Substitutions in a minibinder against a Halobacillus WYL domain protein

The target is a WYL domain-containing protein from Halobacillus.

Target sequence: MDGLFARSLDKNEKLVVIYMDSRGEVSQRSIRVMDIRGEDILVHCFAREKVRTLKKDRILSVFPASAVKRRRSAAME

Starting binder: SDEQEAVIEQILAFADRMKGKPGFNPKTKEIVESLARQYRRLKRRGGGSEEEMQKVFNKLVKIYILTAELVARAKLNQ

In silico complex, binder last:
């Protein structure tokens, strides 16, 4: 996982993550890493167009957006 | 219920199969196991905990559905 975060920071690559927030709510998010600070990562969240701090331990799964099959041809996202 | 226990076992098996795979956080297996233990504790105590049990179950299912879908979408691009 850390390699994907470092690559996103270095090359501006978009990631897709499954994230559990502090309230226990689970969601899929598209992000770009802006900074890495140990357990925390500063990200741009595309759906909200806002910068957020995520905790690495709460990222349940992560893949490069380029590696994930898009569903736009079947439904609007 | 017995149906929910069977679903939880399926989710635990999924998390175990995904252990060590790229893109899957090792913490995810720990979280799934912790939630499964919480569900079982609530079930053993009984009486008045059904809403809490359902919330824990729904969280397990959501973790499973979202992570399994993402993994499947990533594999389709490979």
């Amino acid at each position: 996982m850390d390699g994907l975060f470092a690559r996103s920071l270095d090359k501006n690559e978009k990631l897709v993550v499954i994230y559990m927030d502090s309230r226990g709510e689970v969601s899929q998010r598209s992000i770009r890493v802006m900074d890495i600070r140990g357990e925390d990562i500063l990200v741009h969240c595309f759906a909200r167009e806002k910068v957020r701090t995520l905790k690495k331990d709460r990222i349940l799964s992560v893949f490069p957006a380029s590696a994930v099959k898009r569903r736009r041809s079947a439904a609007m996202e | 219920s017995d149906e929910q226990e069977a679903v939880i076992e399926q989710i635990l098996a999924f998390a175990d199969r995904m252990k060590g795979k790229p893109g899957f956080n090792p913490k995810t297996k720990e979280i799934v196991e912790s939630l499964a233990r919480q569900y079982r504790r609530l079930k053993r105590r009984g009486g008045g905990s059904e809403e809490e049990m359902q919330k824990v179950f729904n969280k397990l299912v959501k973790i499973y559905i979202l992570t399994a879908e993402l993994v499947a979408r990533a594999k389709l691009n490979q």

The structures and binding effects described here, however plausible, were computed and not measured.

The first candidate changed E to R at position 69, in the binder's third helix, where the glutamate formed a salt bridge with target R71. This was predicted to weaken binding greatly, and the starting design remained the current lead. No reliable bound arrangement emerged, possibly because the new arginine put a positive charge opposite the target's own.

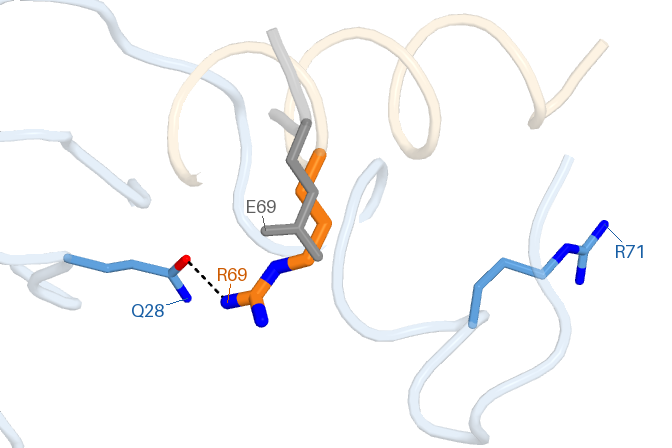
E to R at position 69 near target Q28 and R71, with the old side chain gray, the new one orange and target residues blue. Only one of the repeated predictions is pictured each time, with dashes for its possible hydrogen bonds; a bond that most other predictions lack is treated as absent in the text.

Next came F to R at position 24, a binder loop residue that only grazed target M1 and L60. The modelled interaction got much weaker. Arginine grazed the same residues, but binder G23 lost its hydrogen bond to target S61, and binder T28 stopped resting on L60. The phenylalanine may have supported the loop's shape despite its scant target contact.

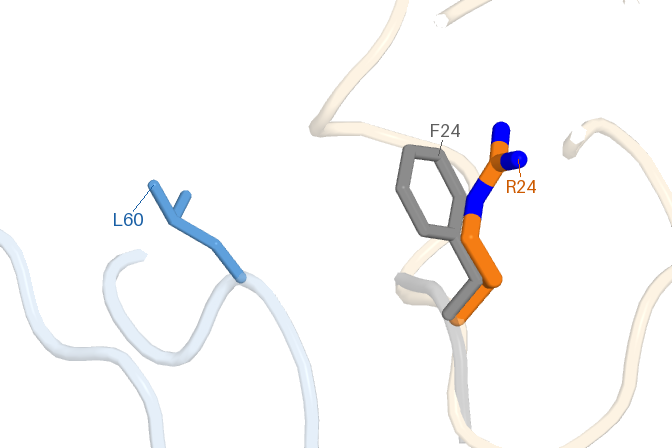
F to R at position 24 with target L60.

L to A at position 76 replaced a leucine near the end of the third helix that had no lasting target contact. This candidate was superior by the score and became the current lead. The alanine lay against target K69, so a smaller side chain perhaps let the helix end settle closer.

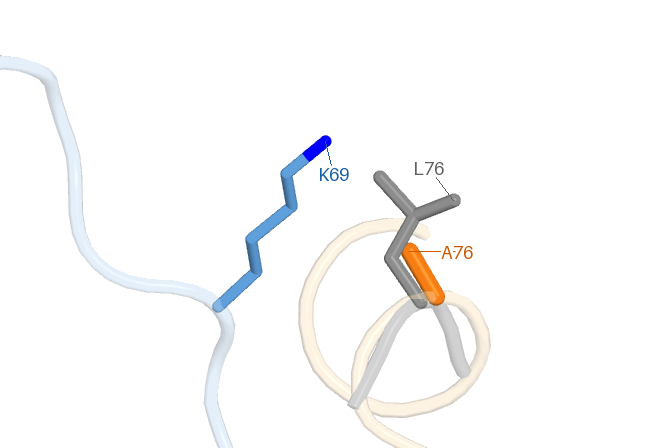
L to A at position 76 with target K69.

P to E at position 22 altered a loop proline that just brushed target F63. Predicted binding was essentially unchanged, and proline stayed. Glutamate brushed F63 too, while binder N77 lost contact with target K69. This position seemed too peripheral for the added charge to matter.

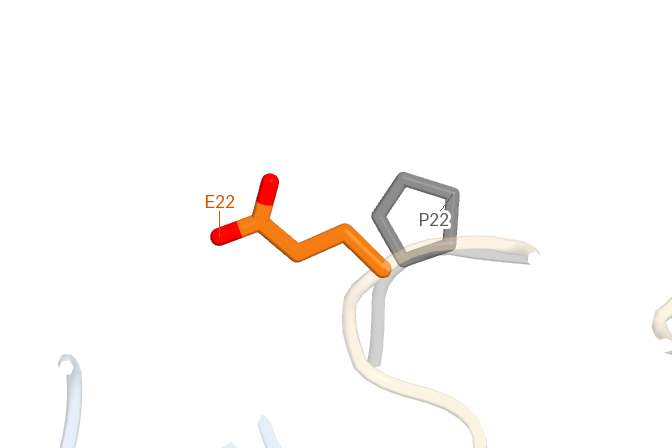
P to E at position 22, with no target residue close enough to draw.

In the third helix, V to R at position 71 replaced a valine that sat against target F63. The candidate was predicted to bind better and took over as the current lead. Arginine kept the F63 contact and binder T67 gained one with target S61, although A76 parted from target K69 and N77 from V68 and K69. Arginine's long chain and flat, charged tip can both lie against an aromatic ring, which may explain the gain.

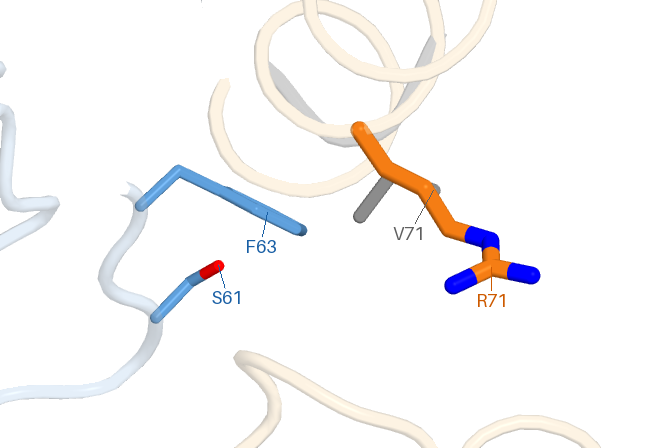
V to R at position 71 with target S61 and F63.

One candidate combined F to K at position 24, L to K at position 66, L to V at position 70 and N to F at position 77. F24 had little target contact, but in the third helix L66 lay on target I18, V26 and S27, L70 covered V16, I18, F63 and V68, and N77 hydrogen-bonded to the backbone of A67. The result was far inferior by the score, with no dependable docking. Charging one leucine site and shrinking the other plausibly spoiled the hydrophobic fit, though no single substitution could be blamed.

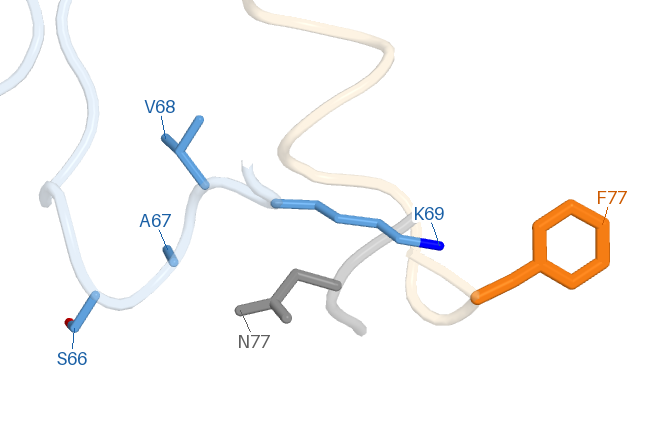
N to F at position 77, overlaid on the earlier pose, with target S66, A67, V68 and K69.

K to R at position 62 involved a third-helix lysine that touched target V26 and hydrogen-bonded to its backbone. The modelled interaction held level, so the current lead kept lysine. Arginine made the same contacts, suggesting that either long hydrogen-bond donor could serve.

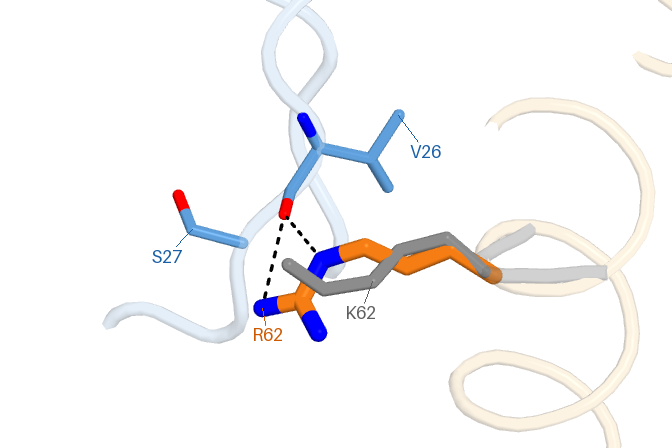
K to R at position 62 with target V26 and S27.

Back in the loop, N to D at position 25 changed an asparagine that touched target M1 and L60, hydrogen-bonded to the backbones of K56 and I59, and paired its own backbone with that of L60. The substitution was predicted to weaken binding sharply. Aspartate retained the packing and backbone pairing but lost the bonds to K56 and I59. The likely reason was that its carboxylate, unlike an amide, cannot donate hydrogen bonds to backbone carbonyls.

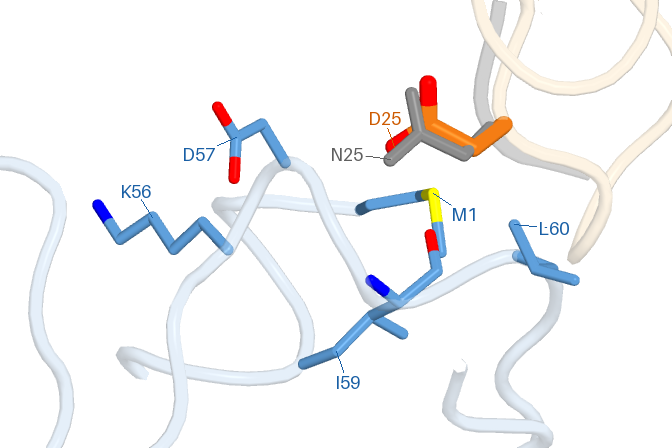
N to D at position 25 with target M1, K56, D57, I59 and L60.

Another candidate carried F to Y at position 24, N to E at position 25, K to H at position 27 and A to M at position 74. Besides the two loop residues, this affected K27, which leaned on target D57 from the second helix, and A74, which met F63 from the third. It was predicted to bind far worse and had no trustworthy placement on the target. Glutamate at 25 may have shared aspartate's problem, but its effect was not isolated.

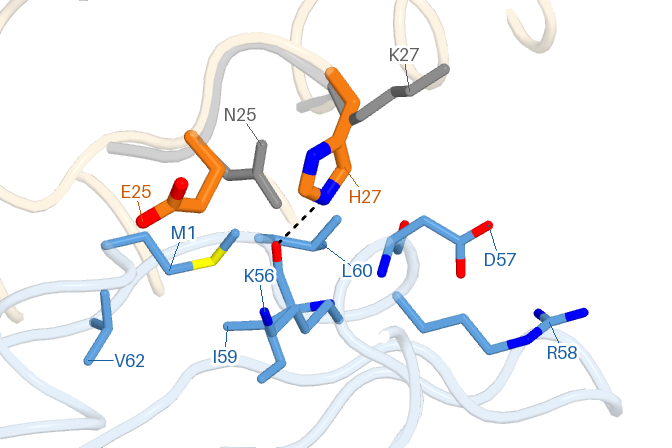
N to E at position 25 and K to H at position 27 with target M1, K56 to L60, and V62.

T to I at position 28 replaced a second-helix threonine that rested on target L60 and hydrogen-bonded to its backbone. The score hardly moved, and threonine was retained. Isoleucine kept only the packing. Nearby, binder G23 lost its bond to S61, while N25 left M1 and traded its backbone partner K56 for D57. Binder K59 and N77 picked up target M20 and K69, respectively, so the gains may have offset the losses.

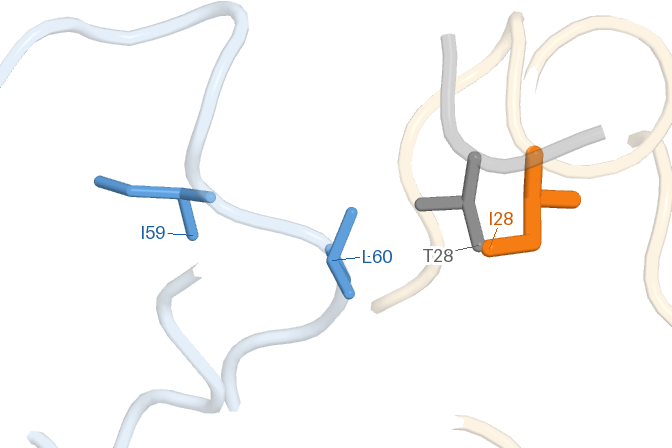
T to I at position 28 with target I59 and L60.

With G to Q at position 23, the residue replaced was a loop glycine whose backbone hydrogen-bonded to target S61 and the backbone of V62. Predicted binding stayed about the same, and the current lead stood. Glutamine lost the S61 bond and gained contact with F63, amid small shifts elsewhere. The V62 pairing survived, presumably because it needed only the main chain.

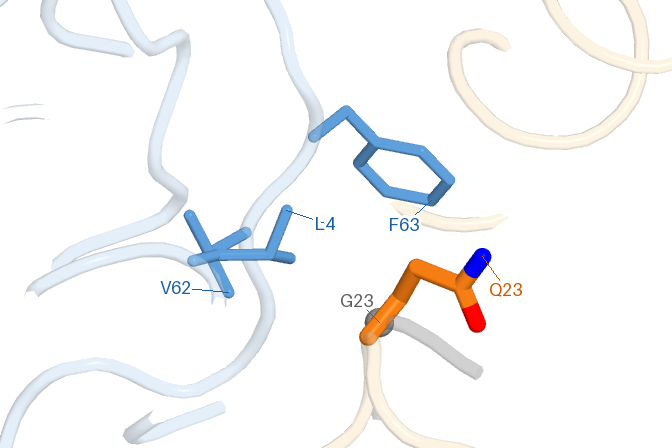
G to Q at position 23 with target L4, V62 and F63.

N to F at position 25, K to P at position 27, E to M at position 69 and L to R at position 70 were then tried together. N25 had bonded to the target backbone, K27 had touched D57 and L70 had covered the hydrophobic patch, while E69 no longer had a stable partner in the current lead. The modelled interaction became far weaker, without a credible bound structure. Losing the donor at 25 or forcing a charge onto the patch could each have contributed.

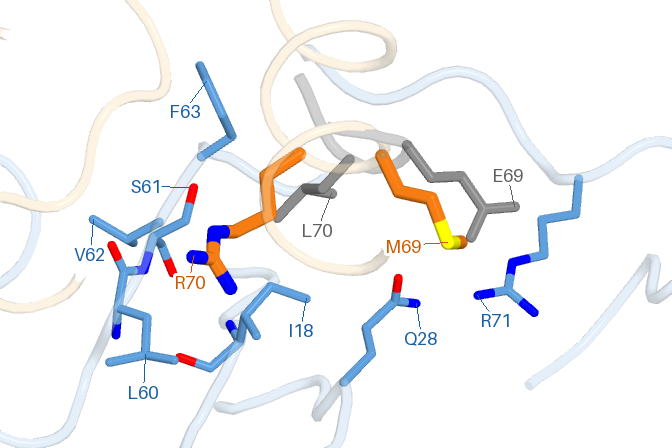
L to R at position 70 and E to M at position 69, overlaid on the earlier pose, with target I18, Q28, L60 to F63, and R71.

E to A at position 69 removed that unpartnered glutamate alone. It made no real difference to the score and was not adopted. Alanine made no lasting contact either. The acid thus appeared dispensable here, hinting that the earlier trouble with arginine came from the positive charge it added.

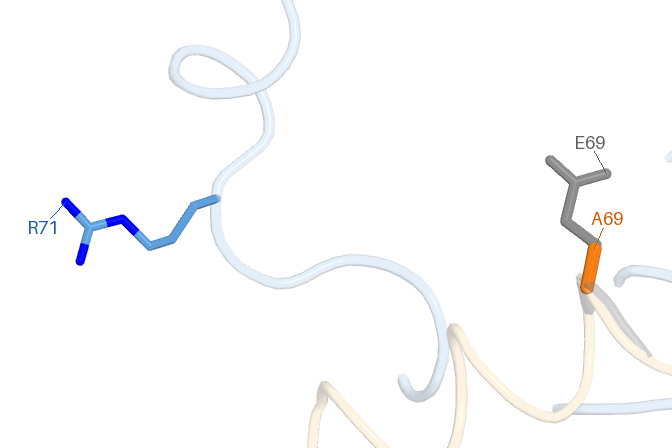
E to A at position 69 with target R71.

At the binder's C-terminus, Q to N at position 78 shortened a residue with no persistent target contact. Predicted binding was unaffected, so glutamine remained. Asparagine found no partner either, as might be expected at a loose chain end.

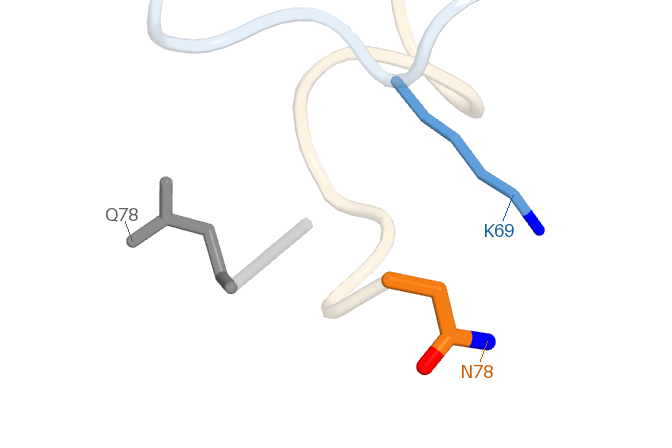
Q to N at position 78 near target K69, with the old binder overlaid on the new pose.

N to S at position 25 revisited the asparagine bonded to the backbones of target K56, I59 and L60. This candidate scored on a par with the current lead and did not replace it. Serine lost the K56 bond but kept the rest, while binder R71 left F63 and N77 gained a bond to the backbone of target K69. A hydroxyl can still donate to I59, which probably explained the contrast with aspartate.

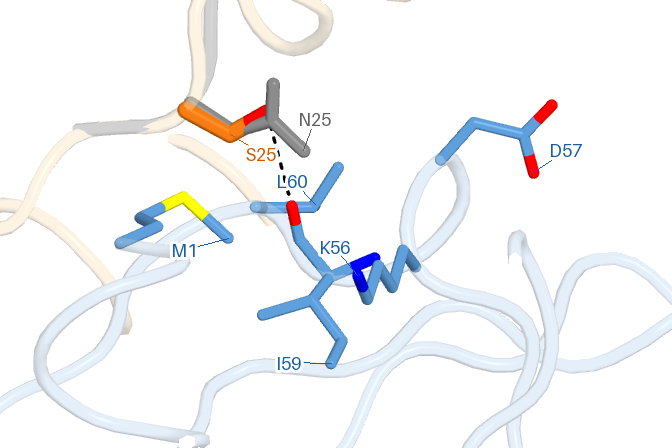
N to S at position 25 with target M1, K56, D57, I59 and L60.

A third-helix candidate joined L to F at position 66, E to K at position 69, R to E at position 73 and A to F at position 76. L66 had lain on target I18, V26 and S27, and R73 had hydrogen-bonded to Q28 and touched V68 and target R71. The other two lacked stable contacts. Binding was predicted to be much weaker. F66 kept leucine's partners and F76 reached target K69, but E73 held only a backbone pairing with that residue. Binder K62 and I63 lost their hydrogen bond and packing, respectively, with V26, and K62 formed a salt bridge with target E25. The lost R73 contacts and the positive charge at 69 were both plausible contributors.

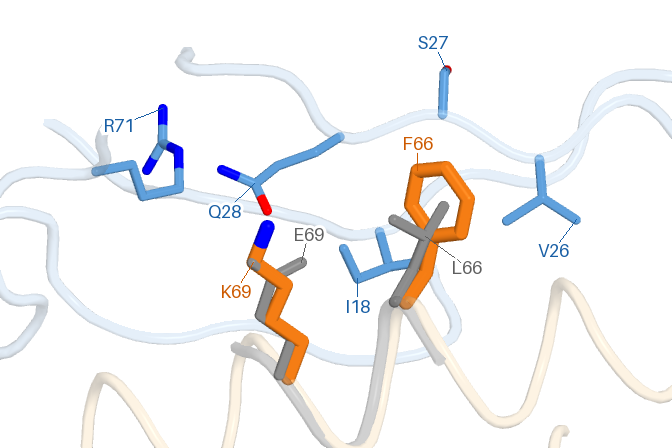
L to F at position 66 and E to K at position 69 with target I18, V26, S27, Q28 and R71.

Also in that helix, K to I at position 59, E to D at position 69, L to K at position 70 and R to K at position 71 came as a set. K59 had touched target G24, E69 nothing consistently, L70 the hydrophobic patch and R71 the F63 ring. This candidate proved far inferior by the score. The binder shifted, K70 and D69 had no lasting contacts, I59 and K71 only skimmed the target, and A74 left F63. Lysine probably suited the patch poorly, though the other substitutions could have shared the blame.

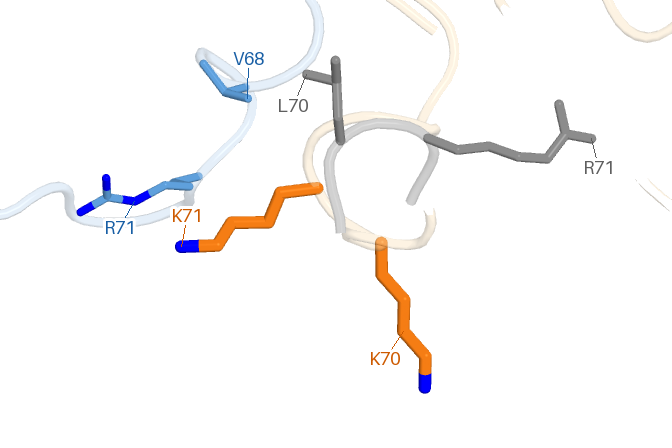
L to K at position 70 and R to K at position 71 near target V68 and R71, with the old binder overlaid on the new pose.

K to S at position 27 shortened the lysine lying against target D57. The modelled interaction was about as strong as before, and lysine was kept. Serine still touched D57 and added a hydrogen bond to its backbone, so a positive charge seemed unnecessary here.

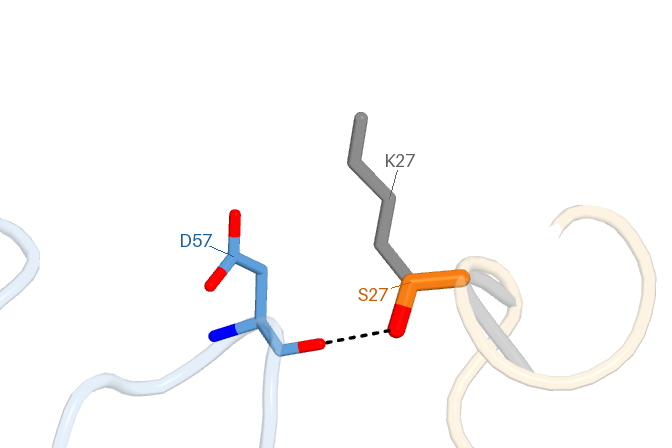
K to S at position 27 with target D57.

E to P at position 3 and Y to W at position 39 were combined with K to R at position 62 and T to V at position 67. The first two residues, in the first and second helices, had no regular target contact. K62 bonded to target V26, and T67, in the third helix, touched I18 and S61. The combination was predicted to strengthen binding and became the current lead. Each position kept the same contacts, so these did not explain the gain. Valine may have suited the nonpolar I18 better than threonine did, but only the substitution at 62 had been tried alone, with no clear effect.

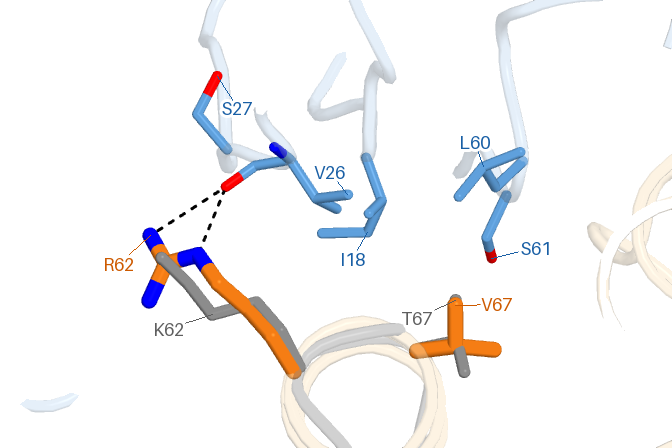
T to V at position 67 and K to R at position 62 with target I18, V26, S27, L60 and S61.

That candidate was the best overall, carrying P3, W39, R62, V67, R71 and A76. It had a confidently modelled interface and was predicted to bind far better than the starting design.

Final binder: SDPQEAVIEQILAFADRMKGKPGFNPKTKEIVESLARQWRRLKRRGGGSEEEMQKVFNKLVRIYILVAELRARAKANQ

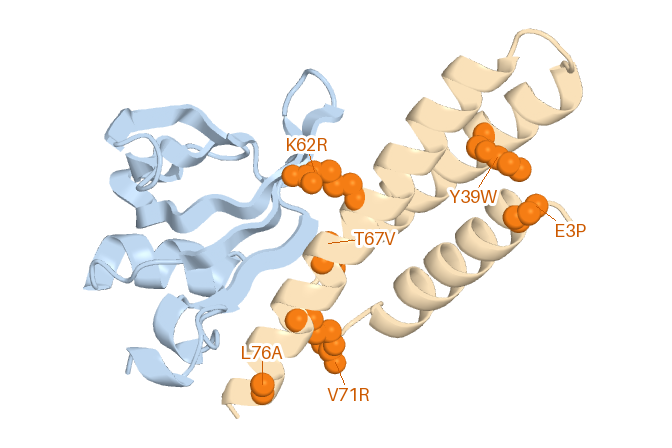
The whole final complex, with the target pale blue, the binder pale orange and side chains that differ from the start as orange spheres.

For this target, the predictions favor a helix that covers V16, I18, V26, L60, F63 and V68 with nonpolar side chains, here binder I63, L66, V67, L70 and A74. Around them, they favor arginine at binder position 71 against F63, a small residue at 76, and lysine or arginine at 62 to reach the V26 backbone. R73 and N77 supplied further hydrogen bonds, though neither was tested alone. The loop should pair with the backbone of target L60 and V62, with a neutral donor such as asparagine or serine at 25 and phenylalanine retained at 24. Positions 22, 23, 27, 28 and 78 tolerated the single substitutions tried. The predictions argue against an acid at 25, arginine at 24 or 69 and, on evidence from combined substitutions only, a positive charge in place of the leucines at 66 and 70.